# Mutating a minibinder against a RelE/ParE family toxin

The target is a type II toxin-antitoxin system RelE/ParE family toxin from Gammaproteobacteria.

Target sequence: MHYRVRITRSAARDIDAIAAYLNREAGHGVALQWLEAIEKAIQSLATHPQRGANPKDIARLSAIARKQLLVDKYRVIYQISKADVCVEMVVDARRNVYAAFSQRMRSDY

Starting binder: EPKETMVKVEDPKTREKQIKALEVVLEIFEERGDYYLAEVVEYILKRLNEFGRFYISEDDLKRIGKELEEEGFIEEYEESGSTGVLKLKFKEVD

This is the structural model for those sequences.
Amino acid sequence: MHYRVRITRSAARDIDAIAAYLNREAGHGVALQWLEAIEKAIQSLATHPQRGANPKDIARLSAIARKQLLVDKYRVIYQISKADVCVEMVVDARRNVYAAFSQRMRSDY
Amino acid sequence: EPKETMVKVEDPKTREKQIKALEVVLEIFEERGDYYLAEVVEYILKRLNEFGRFYISEDDLKRIGKELEEEGFIEEYEESGSTGVLKLKFKEVD
Repeated sequence: MHYRVRITRSAARDIDAIAAYLNREAGHGVALQWLEAIEKAIQSLATHPQRGANPKDIARLSAIARKQLLVDKYRVIYQISKADVCVEMVVDARRNVYAAFSQRMRSDY
Repeated sequence: EPKETMVKVEDPKTREKQIKALEVVLEIFEERGDYYLAEVVEYILKRLNEFGRFYISEDDLKRIGKELEEEGFIEEYEESGSTGVLKLKFKEVD
């Protein structure tokens, strides 16, 4: 089964911000390699999205089931709905996600 | 939130052509006072120049694509494969 994979604007901005950070701190080549890795991981969700882990910290915040992939030091948090996959957030795996996730769910209003 | 997909332009010649077309469209949006779409195009130009890729919603892509078509830079919109992402088909002139 193939899923249609999209991301929220907020998640796209997460990716942009991380790429900009890596570009400043580690150079263009490192940033580009990371972008290729994140894109490959997101595209892989088209075929086997249920393989992702169940993030316990996110599960405390929302009744809507989410999954995650780990790409380098970053979590890719996504939701599966019918034949759609939507990436909702990309965050540093070592950071507390509570405030960012809660604010993101409200800022859509 | 708007849902977005990634557009990647791997070929440098194609990228340069698209950048030039988008620069024309940016000026048109700015002259008309369409500052929302001008900001979107500025973002695209920055990401195309830096990394050859950007994220965009289907609605914004259609609106920018319409202007590119009116200015003669593209032939049609193309829906891409199993992802359902619209693609812009730039003319092979020059």

All structures and binding outcomes here are computed predictions, not laboratory measurements.

## Step 1: Glu4 to Gln, Arg53 to Tyr

Problem: Binder Glu4 forms salt bridges with target Arg9 and Arg13, and binder Arg53 with target Glu39. How are Gln4 and Tyr53 expected to affect binding?

Solution: They are expected to diminish it, so the starting binder remains the reference, the design each step builds on until bettered. Tyr53 reaches target Asp16 and Leu35, perhaps too little return for the lost salt bridges.

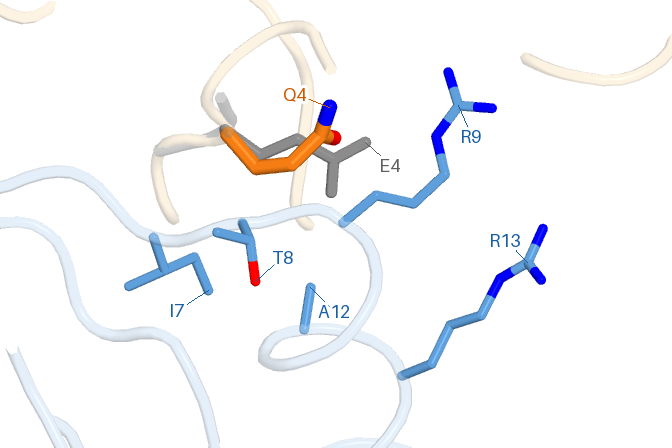
Glu4 to Gln near target Ile7, Arg9 and Arg13, with the old side chain gray, the new one orange and target residues blue. The close-ups each come from a single predicted structure, whose polar contacts are dashed; the description keeps to bonds found in a majority of the models.

## Step 2: Thr5 to Val, Tyr55 to Glu

Problem: Binder Thr5 touches target Arg6, while binder Tyr55 covers target Ile7, Ala12 and Ile15. Is Val5 with Glu55 an upgrade or a downgrade?

Solution: A large predicted downgrade, with no reliable complex. A charge probably suits this hydrophobic patch poorly.

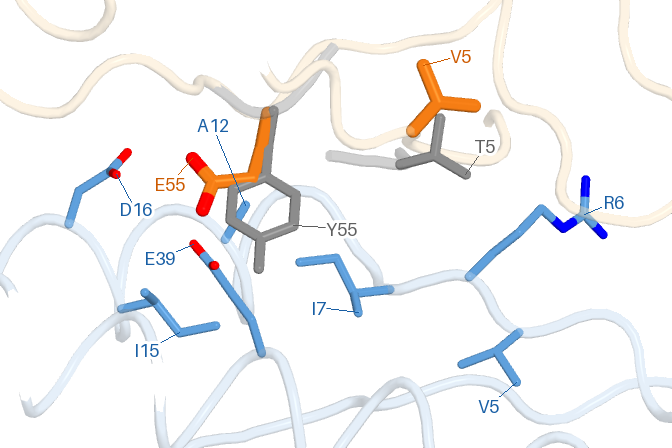
Thr5 to Val and Tyr55 to Glu, overlaid on the reference pose near target Arg6, Ile7 and Ile15.

## Step 3: Arg47 to Asn, Arg53 to Ile

Problem: These binder arginines pair with target Asp16 and Glu39, respectively. Do Asn47 and Ile53 favor or disfavor complex formation?

Solution: They strongly disfavor it in the prediction, which cannot place the binder reliably. Losing both charge pairs is a plausible cause.

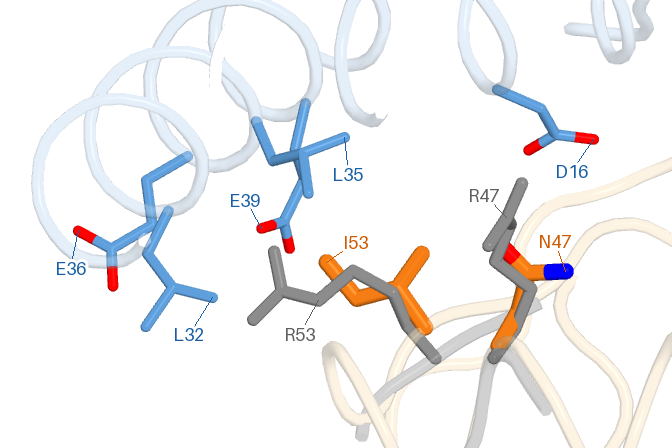
Arg47 to Asn and Arg53 to Ile near target Asp16 and Glu39.

## Step 4: Glu1 to Tyr, Glu4 to Lys

Problem: Binder Glu1 hydrogen-bonds to target Thr8 and Ser10, and binder Glu4 pairs with target Arg9 and Arg13. Tyr1 and Lys4: keep or toss?

Solution: Toss; predicted binding worsens. Tyr1 rests against target Arg9, and Lys4 keeps only its backbone bond to target Ile7. The missing polar contacts may be responsible.

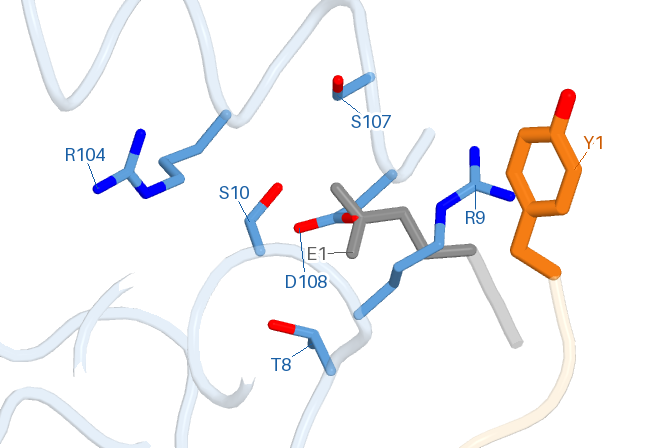
Glu1 to Tyr near target Thr8, Arg9 and Ser10.

## Step 5: Arg53 to Lys, Ser57 to Asp

Problem: Binder Arg53 pairs with target Glu39, and binder Ser57 grazes target Arg9. What should we expect from Lys53 and Asp57?

Solution: Binding is expected to fall sharply, and no dependable complex emerges. Lysine keeps the charge, so arginine's shape may matter, or Asp57 may be harmful.

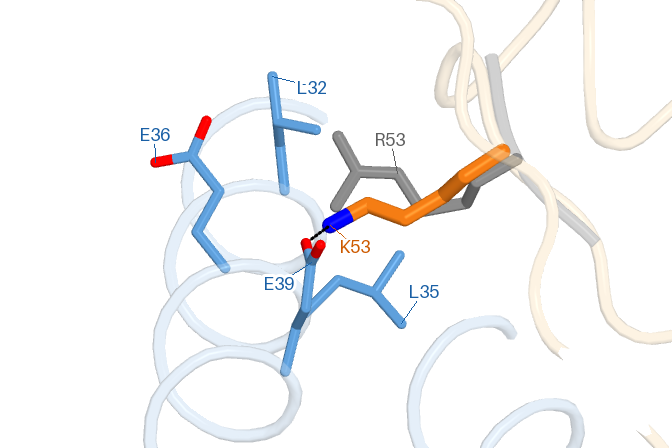
Arg53 to Lys near target Glu36 and Glu39.

## Step 6: Lys3 to His, Phe51 to Met

Problem: Binder Lys3 touches target Arg6 and Cys86. Binder Phe51 nestles among target Ala19, Asn23, His28, Ala31, Leu32 and Leu35. Is His3 with Met51 an upgrade or a downgrade?

Solution: A large computed downgrade, with the binder's placement uncertain. Flexible methionine probably fills this pocket less well than a flat ring.

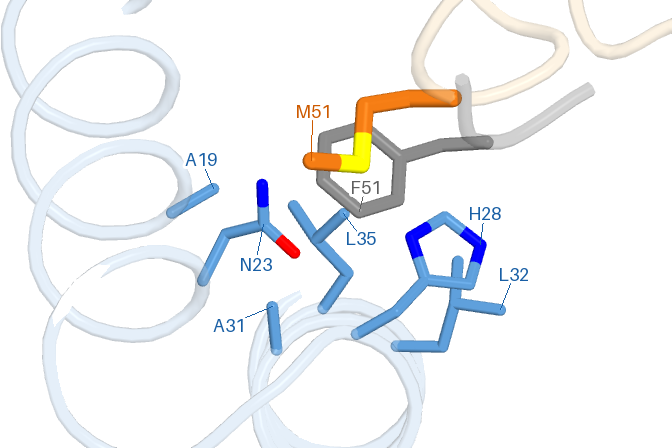
Phe51 to Met near target His28, Leu32 and Leu35.

## Step 7: Pro2 to Ile, Arg53 to Lys

Problem: Binder Pro2 shares a backbone hydrogen bond with target Arg9, and binder Arg53 pairs with target Glu39. Is association favored or disfavored by Ile2 and Lys53?

Solution: Strongly disfavored, with no trustworthy predicted complex. A second setback involving Lys53 casts suspicion on it without isolating it.

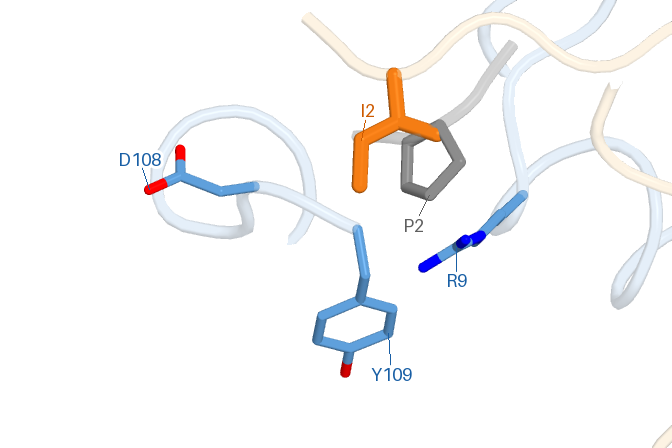
Pro2 to Ile near target Arg9.

## Step 8: Glu1 to Asp, Lys3 to Leu

Problem: Binder Glu1 bonds to target Thr8 and Ser10, close to the target's like-charged Asp108. Binder Lys3 touches target Arg6 and Cys86. Asp1 and Leu3: keep or toss?

Solution: Keep; predicted binding improves, and this becomes the reference. Asp1 still bonds to target Ser10, while Leu3 lies against target Arg6 and Thr8. Either mutation may ease repulsion between like charges.

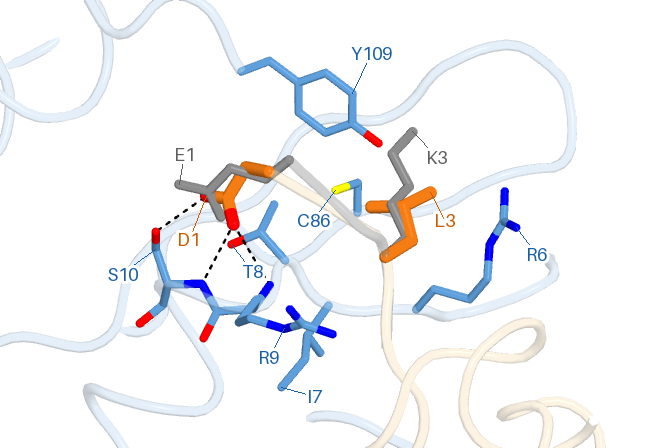
Glu1 to Asp and Lys3 to Leu near target Arg6, Thr8 and Ser10.

## Step 9: Arg53 to Tyr, Ser57 to Asp

Problem: Binder Arg53 pairs with target Glu39, and binder Ser57 skims target Arg9. What is the expected effect of Tyr53 and Asp57?

Solution: Much weaker predicted binding. Tyr53 bonds to target Asp16 and Asp57 pairs with target Arg9, but these apparently cannot replace the bridge to Glu39 and other lost contacts.

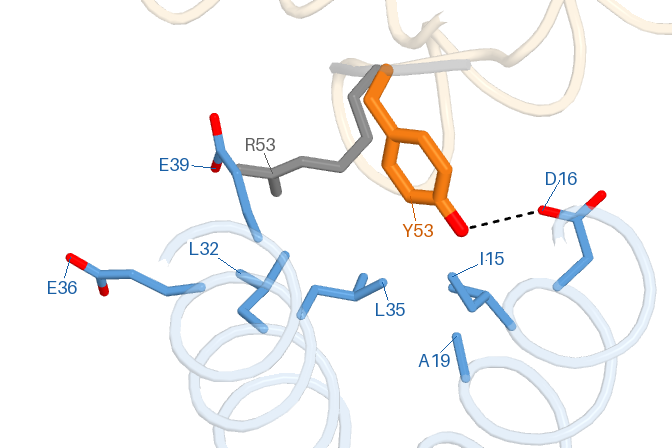
Arg53 to Tyr near target Asp16, Leu35 and Glu39.

## Step 10: Arg47 to Trp, Asp60 to Glu

Problem: From separate binder helices, Arg47 and Asp60 pair with target Asp16 and Arg9, respectively. Is Trp47 with Glu60 an upgrade or a downgrade?

Solution: A predicted downgrade. Glu60 preserves its salt bridge, whereas Trp47 merely leans on target Asp16 and Ala19, suggesting that charge serves better than bulk there.

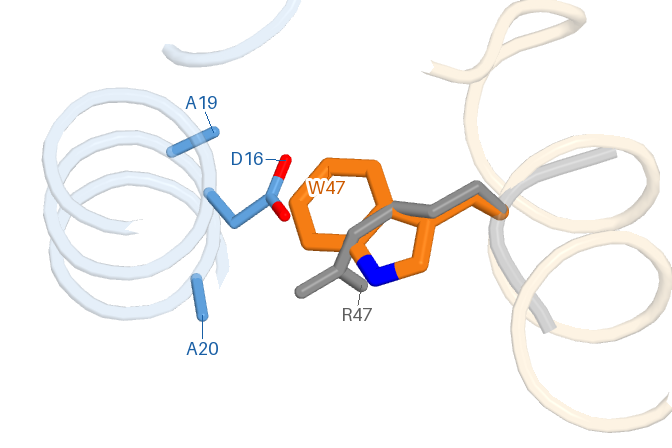
Arg47 to Trp near target Asp16 and Ala19.

## Step 11: Glu4 to Thr, Arg53 to Val

Problem: Binder Glu4 pairs with target Arg9 and Arg13, and binder Arg53 with target Glu39. Do Thr4 and Val53 favor or disfavor the complex?

Solution: They are predicted to disfavor it strongly. Thr4 keeps the backbone bond to target Ile7, but Val53 scarcely reaches target Leu35. The lost salt bridges probably contribute.

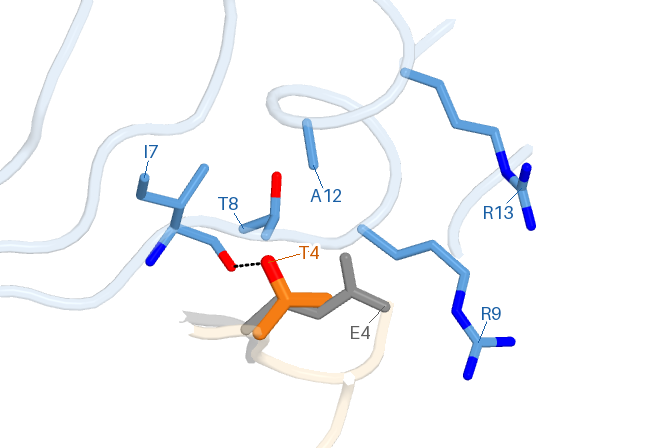
Glu4 to Thr near target Ile7 and Arg9.

## Step 12: Glu4 to Ala, Met6 to Trp

Problem: On the binder's first strand, Glu4 pairs with target Arg9 and Arg13, while Met6 touches target Glu39. Ala4 and Trp6: keep or toss?

Solution: Keep; computed binding improves, and both join the reference. Ala4 retains the backbone bond to target Ile7, and Trp6 spreads across target Ile7, Glu39, Ile42 and Gln43. Broader packing plausibly outweighs the lost salt bridges, though neither mutation is tested alone.

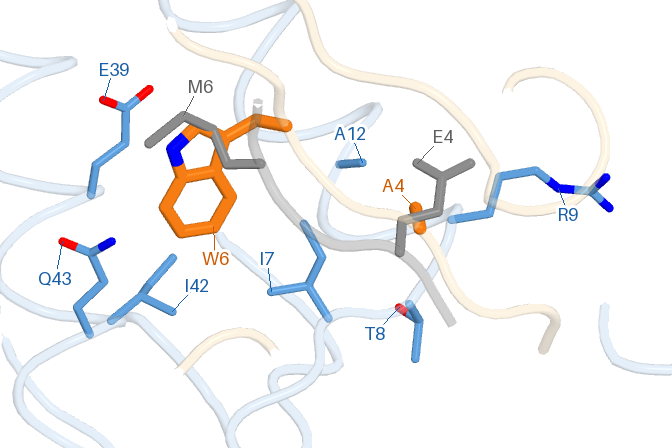
Glu4 to Ala and Met6 to Trp near target Ile7, Glu39 and Ile42.

## Step 13: Pro2 to Glu, Val85 to Asp

Problem: Binder Pro2 contacts target Arg9, while binder Val85 has no lasting target contact. How should Glu2 and Asp85 affect binding?

Solution: They are expected to have little effect, and the reference stands. Glu2 adds a salt bridge to target Arg9, perhaps offset by the cost of shedding water.

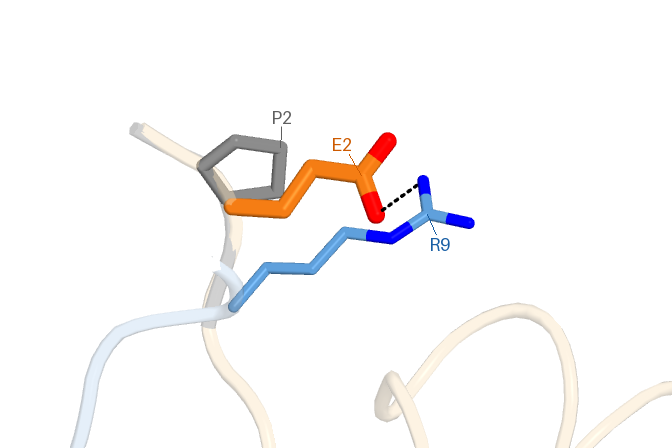
Pro2 to Glu near target Arg9.

## Step 14: Arg53 to Tyr, Ile56 to Ser

Problem: Binder Arg53 now touches target Leu35 and pairs with target Glu36 and Glu39. Binder Ile56 has no persistent target contact. Is Tyr53 with Ser56 an upgrade or a downgrade?

Solution: A large predicted downgrade. Tyr53 keeps only the Leu35 contact. Losing both bridges probably hurts, and Ser56 might also loosen the binder's fold.

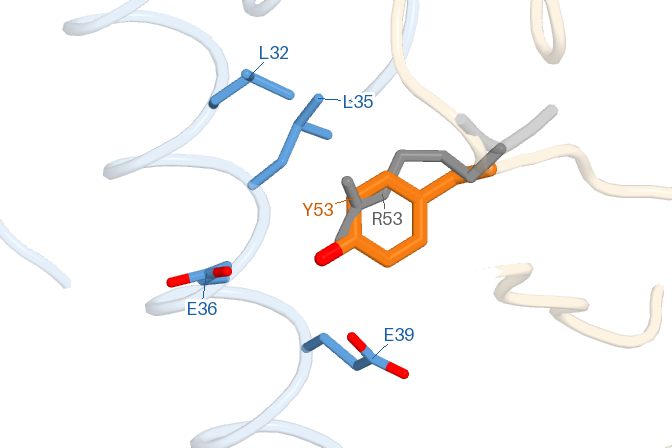
Arg53 to Tyr near target Leu35, Glu36 and Glu39.

## Step 15: Lys8 to Leu, Phe51 to Ala

Problem: Binder Lys8 pairs with target Glu36, and binder Phe51 fills the pocket beside target Leu32. Is association favored or disfavored by Leu8 and Ala51?

Solution: Strongly disfavored, with no reliable computed arrangement. Alanine presumably leaves the pocket empty, and leucine cannot form a salt bridge.

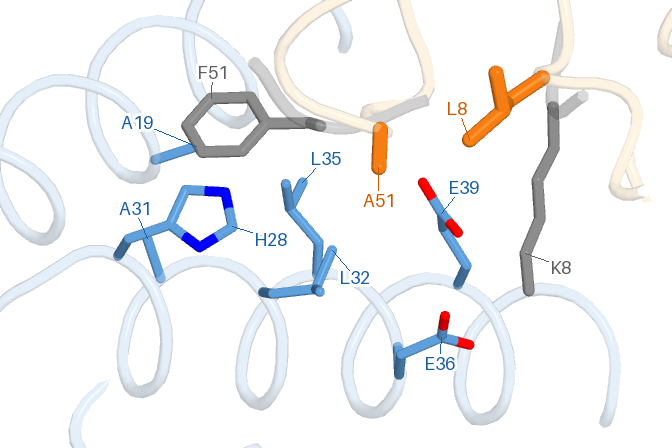
Lys8 to Leu and Phe51 to Ala, overlaid on the reference pose near target Leu32, Leu35 and Glu36.

## Step 16: Glu50 to His, Ser57 to Gln

Problem: The backbone of binder Glu50 bonds to target His28, and binder Ser57 brushes target Arg9. His50 and Gln57: keep or toss?

Solution: Toss; predicted binding worsens greatly. His50 gains a hydrogen bond to target Asn23, and Gln57 one to target Arg9, so the contacts do not explain the result.

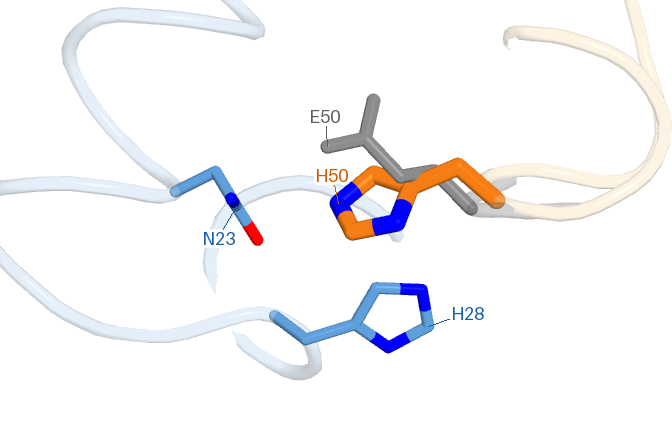
Glu50 to His near target Asn23 and His28.

## Step 17: Pro2 to Glu, Tyr43 to Phe

Problem: Binder Pro2 contacts target Arg9, and binder Tyr43 hydrogen-bonds to target Asp16. What is expected of Glu2 and Phe43?

Solution: About the same predicted binding, so neither is kept. Glu2 pairs with target Arg9, and Phe43 still touches target Asp16. Given step 13, the tyrosine hydroxyl seems dispensable.

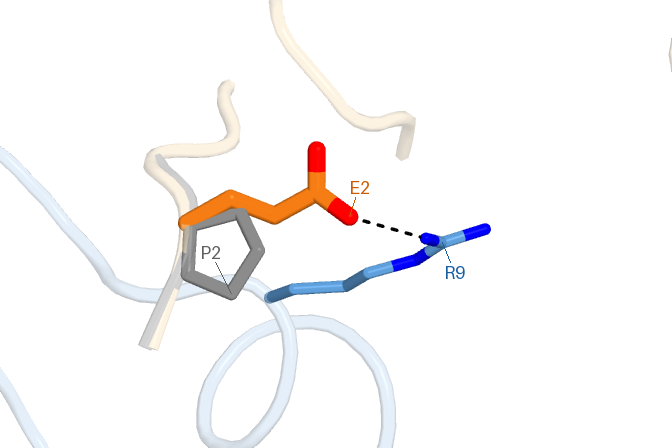
Pro2 to Glu beside target Arg9.

## The final design

The best design comes from step 12 and carries Asp1, Leu3, Ala4 and Trp6. It is predicted to bind far better than the starting binder.

Final binder: DPLATWVKVEDPKTREKQIKALEVVLEIFEERGDYYLAEVVEYILKRLNEFGRFYISEDDLKRIGKELEEEGFIEEYEESGSTGVLKLKFKEVD

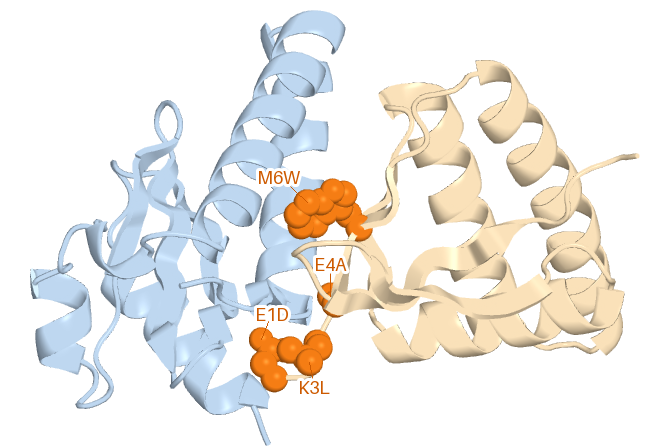
The final complex, with the target pale blue, the binder pale orange and the mutated side chains as orange spheres.

## What this target wants from a binder

The predictions favor a binder whose first residues bond backbone to backbone with target Ile7 and Arg9. Along this stretch they prefer, as pairs, a short acid at position 1 with leucine at 3, and a small residue at 4 with a large aromatic at 6.

They also favor keeping aromatic binder Phe51 and Tyr55 on the target's hydrophobic surfaces, binder Arg47 opposite target Asp16, and binder Arg53 opposite target Glu36 and Glu39. Every variant replacing one of these four fares worse, although each carries a second mutation.

Binder position 2 tolerates glutamate and position 43 phenylalanine, but every variant replacing Ser57 fares far worse. Above all, the predictions discourage trading the central arginines and aromatic rings for new polar contacts.